# Substitutions in a minibinder against a Lactococcus YxeA family protein

The target was a YxeA family protein from Lactococcus.

Target sequence: MKKVLFGILTVGLMFGGYVWYKKYNGIHYYVQIKQEGEAGESRGIKGTRYKDYTYSLTGYDKKGKSQTLELIESRKLKQGAYLDVLYNKDRGVLRWVERSKSEIPKDALKYLES

Starting minibinder sequence: MEELFRLMTRFIELAQQFEEVKEAGGDDAPAQLATIDILLGKTAKKIEDYLKKKGDFYLYSKFQAFKNFIIFYLFHQ

Co-folded model of the target and the binder:
């Protein structure tokens, strides 16, 4: 069972279950960018050198529950921006999108504005 | 073993995100691709370090082959 699963797991992750797990496996946390990111340098998978910016943020879910989040970006994020960050406990930050203030749940927004 | 599975899942997720951004395009695509490239590199390093620490040279070799396949797939086009 486990040996057969090992060989099939690699192929299955590429063609089947990967997309399903990616779509539905996280919690939304809302943040506001209030500080500049920590400047640094990272290499991509082929060795390309990039400047990067690391943001350590406190995000709040729709009920106001907090989570520490780390975003690494190749560009500076706009000061004051609100982000909707999709987070999974086992995999970390998965992706984010910018939101308008009106799209932020009230219970999260009250913590972001303090 | 669970950590290797998490890292491999994340690596595959990042590769898929790279392809999605590449196909969608848009003004912000170069910055998004650079961010994903950084994350791919960091995740691959964590996998390599994990396997070196375990001394699993067979699985380390298999991951190198998989990594090279992913690089070819993402960057050949």

All structures and binding effects described here were computed, not measured, and should be read as predictions.

## I12V/D37N/F75M

In the starting binder, I12 grazed target Y18 and F75 rested against target I45 and K46. Binder D37 lay against target G44 and Y50, hydrogen-bonding to Y50 and the I45 backbone. Predicted affinity decreased, so the starting design remained the incumbent. N37 kept those hydrogen bonds but left G44, M75 kept the old partners, and V12 had none. No single substitution could be blamed.

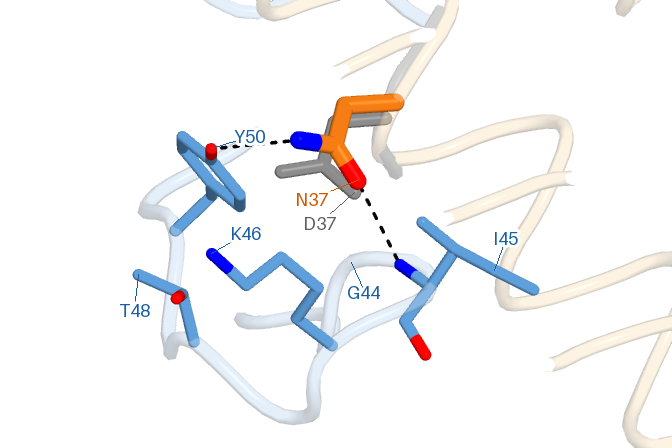
D37N beside target G44, I45 and Y50, with the old side chain gray, the new one orange and target residues blue. Only one of the repeated predictions is pictured each time, with dashes for its possible hydrogen bonds; a bond that most other predictions lack is treated as absent in the text.

## I12R/E13Q/L59I

Binder E13 touched target Y18 and K22 and formed a salt bridge with R91; I12 brushed Y18, and L59 had no regular partner. Predicted affinity was essentially unchanged, and the incumbent stayed. Q13 hydrogen-bonded to target R91 and met W20 and Y24, while R12 and I59 made no lasting contact. The salt bridge therefore seemed replaceable.

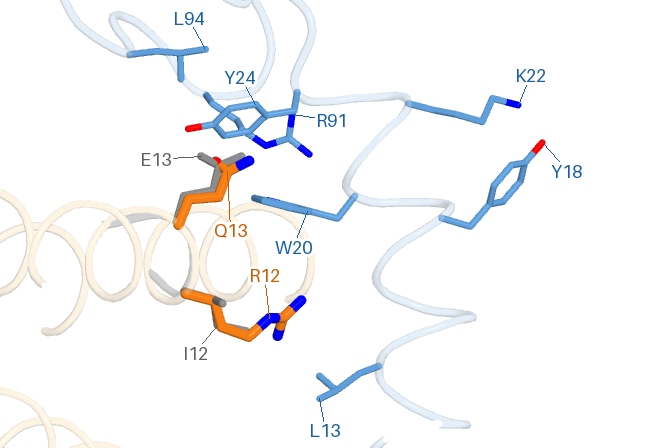
E13Q and I12R with target Y18, W20, Y24 and R91.

## R6N/E13Y/Q17Y

On the binder's first helix, R6 touched target D90, E13 paired with R91, and Q17 hydrogen-bonded to the L94 backbone. This mutant was predicted to strengthen binding and became the incumbent. N6 stayed against D90, Y13 contacted target Y21 and L94 and hydrogen-bonded to R95, and Y17 lay against R95. Tyrosine offers both a broad ring and a hydroxyl, which plausibly suited this strand's leucine and arginine, though the substitutions were not separated here.

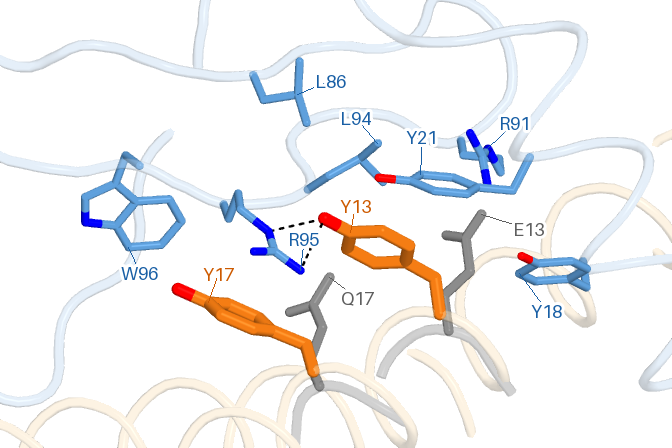
E13Y and Q17Y with target Y21, R91, L94 and R95.

## D37L/F75W

Binder D37 was hydrogen-bonded to target I45 and Y50, and F75 covered I45 and K46. The pair was predicted to be harmful and was dropped. The binder shifted on the target: L37 kept a backbone-to-backbone bond with I45 but could make no side-chain hydrogen bonds, and W75 touched only K46. Either the lost polarity or the larger ring could have been responsible.

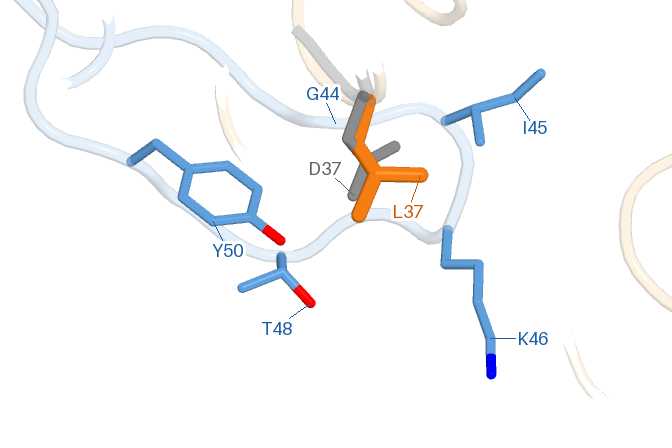
D37L with target G44, I45 and Y50.

## I38R

Binder I38, on the second helix, sat against target S42, Y50 and S74. By the model, the mutant was far less likely to bind, and it was discarded. No reliable bound arrangement emerged, so its contacts could not be read. A long, charged side chain probably did not fit where the compact, hydrophobic isoleucine had.

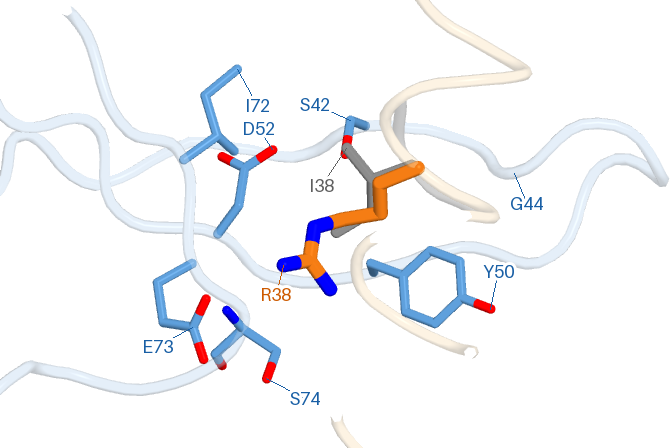
I38R with target S42, Y50 and S74.

## E20V

Binder E20 formed a salt bridge with target R95. Predicted affinity decreased sharply, and E20 was retained. V20 had no persistent partner, and binder Y13 and Y17 both lost R95 too. The glutamate may have held the arginine where the tyrosines could reach it.

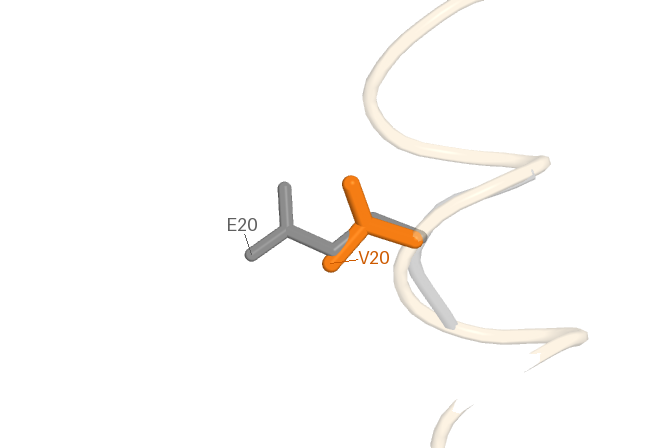
E20V, with the old binder overlaid on the new pose and no target residue near enough to draw.

## F11L/A65E

Binder F11 rested on target I45, while A65, on the third helix, had no consistent contact. Together the substitutions were predicted to be helpful, and both entered the incumbent. L11 only skimmed I45, E65 barely reached target V4, and binder A44 now met I45. A smaller residue at 11 may have let the helices settle around that loop, but the contacts gave no clear explanation.

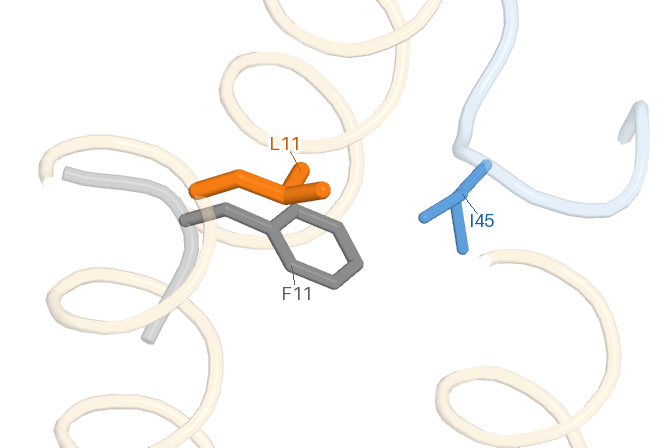
F11L beside target I45.

## L11F/D37S/I71R

Binder L11 grazed target I45, D37 bonded to I45 and Y50, and I71 lay against I45 and K46. The combination was predicted to weaken binding and was not kept. F11 returned to I45 and binder A44 lost it. S37 kept bonds to I45 but left G44 and Y50, while R71 bonded to the I45 backbone and left K46. Serine may have been too short to span the site, although any of the substitutions could have contributed.

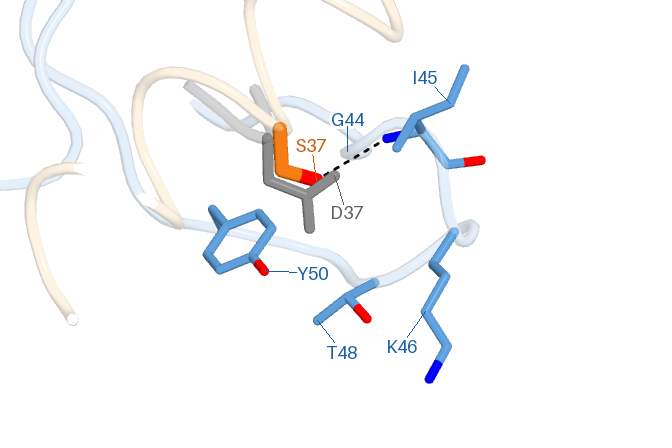
D37S with target G44, I45 and Y50.

## N6R/G41E

Binder N6 touched target D90, and G41 lightly met target R43, G44 and I45. Predicted affinity fell, leaving the incumbent in place. R6 still touched D90 and E41 pressed against all of glycine's neighbors, but binder I38 lost target S74 and binder A44 lost I45. A side chain at 41 may have wedged the helix away from the target.

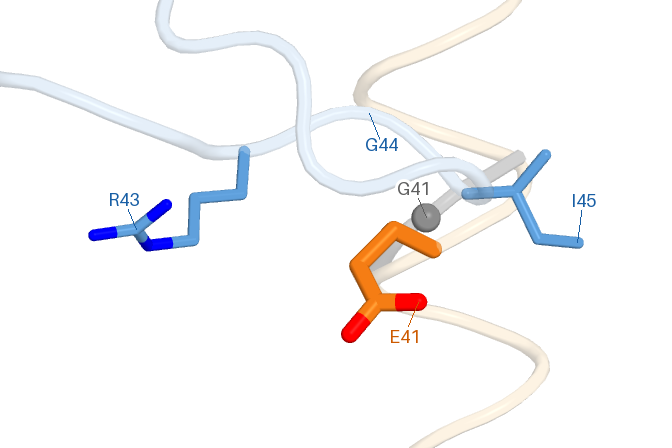
G41E with target R43, G44 and I45.

## I12V

Binder I12 now had no stable target contact. Valine was predicted to be harmless but offered no gain, so isoleucine stayed. V12 only brushed target M14, consistent with a peripheral position. This suggested that D37N or F75M had caused the first mutant's predicted loss.

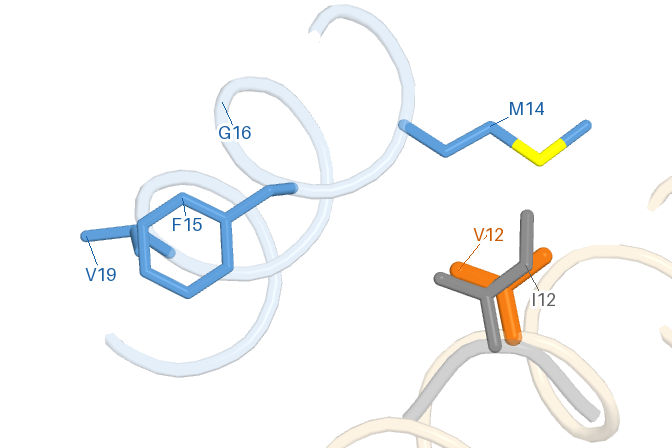
I12V with target M14 and F15.

## Y17H

Binder Y17 lay against target R95. Histidine was predicted to weaken binding greatly and was rejected. H17 found no steady partner, and binder T35 lost target W96. The smaller, more polar ring probably could not replace tyrosine's broad face against the arginine.

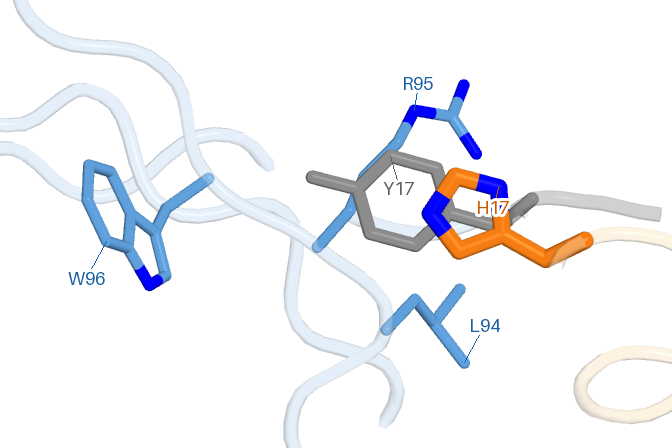
Y17H with target L94, R95 and W96.

## L39N

Binder L39 rested against target W96. Predicted affinity increased, and this mutant became the incumbent. N39 hydrogen-bonded to the backbone of target I72, although binder T35 lost W96 and binder I38 and K42 lost target S42. Satisfying a backbone group on that strand apparently outweighed the contacts given up.

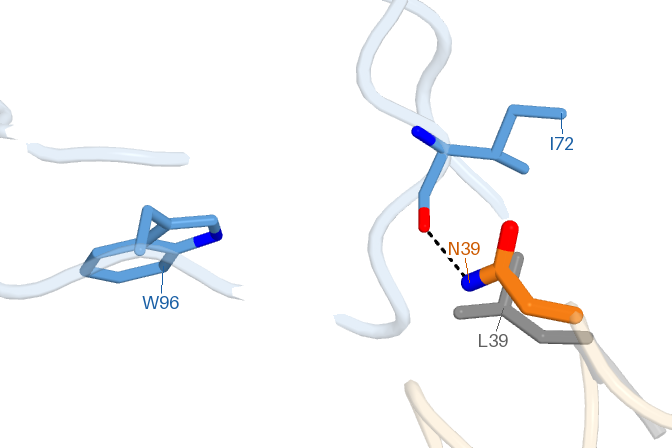
L39N with target I72 and W96.

## K42Q/I71L

Binder K42 lay along target I72, and binder I71 touched target I45 and K46. The model rated this mutant less likely to bind, so neither substitution was kept. L71 preserved its partners, whereas Q42 only grazed target S42, R43 and I72. Lysine's longer chain may have mattered, but a poorer leucine fit could not be excluded.

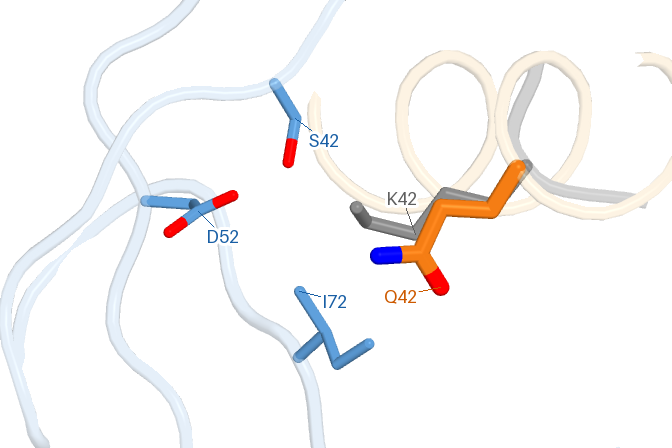
K42Q with target S42, D52 and I72.

## D37Y/G41L

Binder D37 bonded to target I45 and Y50, and G41 sat close to target R43, G44 and I45. The pair was predicted to be very harmful and was set aside. Y37 touched only Y50, with no hydrogen bonds, and L41 met only G44. Binder L40 and A44 lost I45, and A34 lost Y50, suggesting that the added bulk disrupted the helix's fit.

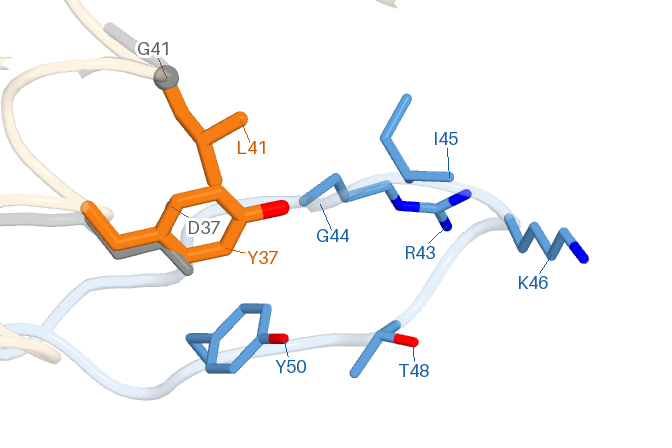
D37Y and G41L with target G44, I45 and Y50.

## R10M/G41P

Binder R10 hydrogen-bonded to the backbones of target R91 and V93, while G41 skimmed target R43, G44 and I45. Predicted affinity dropped steeply, and the incumbent stood. M10 touched R91 and L94 without those bonds; P41 contacted G44 and I45, and binder A44 lost I45. Methionine cannot donate side-chain hydrogen bonds and proline strains helices, so both were plausible causes.

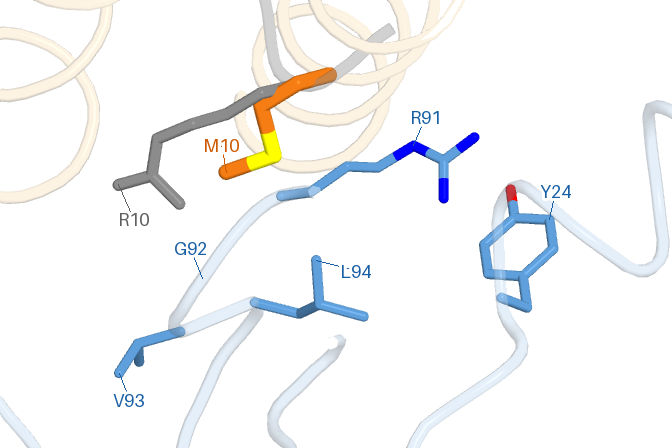
R10M with target R91, V93 and L94.

## N6R/Y13E/G41D

Binder N6 touched target D90, Y13 engaged L94 and R95, and G41 lay near R43, G44 and I45. This mutant was far less likely to bind, by the model, and was not adopted. R6 bonded to the D90 backbone, E13 formed a salt bridge with R91, and D41 pressed on glycine's neighbors. However, binder I38, N39 and A44 lost target S74, I72 and I45, respectively, again suggesting crowding at 41.

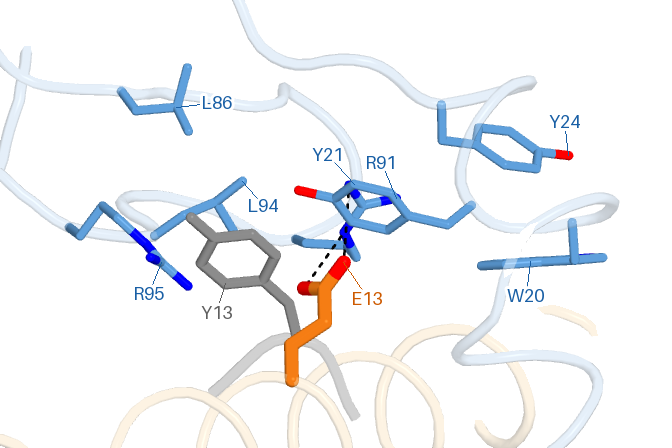
Y13E with target R91, L94 and R95.

## Y13E

Binder Y13 touched target L94 and hydrogen-bonded to R95. Alone, the reversion was predicted to weaken binding, so tyrosine stayed. E13 regained the R91 salt bridge, which apparently did not compensate for tyrosine's contacts. The decrease was smaller than in the preceding mutant, implying that N6R, G41D or both had added to that loss.

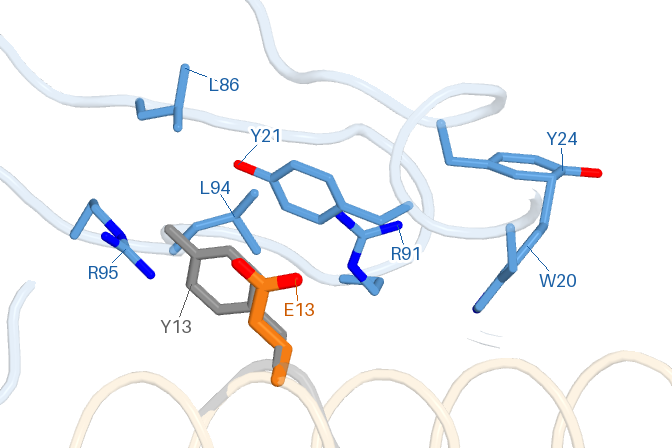
Y13E alone, with target Y21, R91, L94 and R95.

## The final design and what the predictions favored

The best design was the incumbent left by L39N, carrying R6N/F11L/E13Y/Q17Y/L39N/A65E. Its predicted affinity was far higher than the starting design's, and its interface was modeled with confidence.

Final sequence: MEELFNLMTRLIYLAQYFEEVKEAGGDDAPAQLATIDINLGKTAKKIEDYLKKKGDFYLYSKFQEFKNFIIFYLFHQ

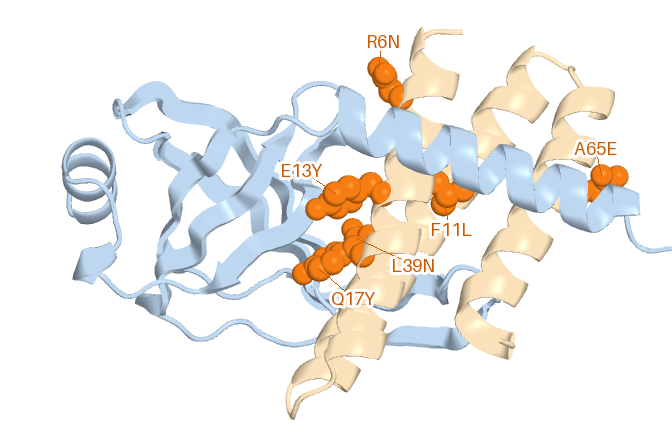
The final complex, with the target pale blue, the binder pale orange and the side chains changed from the start as orange spheres.

Along the target strand from R91 to R95, the predictions favored tyrosines at binder positions 13 and 17 and glutamate at 20, all engaging R95. Each was supported by a single substitution. Binder R10 supplied backbone hydrogen bonds there, though it was never changed alone.

On the second helix, the models favored compact, hydrophobic I38 against target Y50 and S74, and N39 bonding to the target I72 backbone. They also appeared to prefer D37, bridging target I45 and Y50, and glycine at 41. Every mutant altering either had lower predicted affinity, but each carried other substitutions. Binder L40, A44, I71 and F75 gave target I45 a nonpolar surround. The bonds from binder T35 to target E73 and S74, and from binder D28 to target R75, were present but untested.

Binder position 12 seemed to matter little. The predictions argued most directly against arginine at 38 and against breaking up the group around target R95, and more tentatively against adding a side chain at 41 or replacing the aspartate at 37.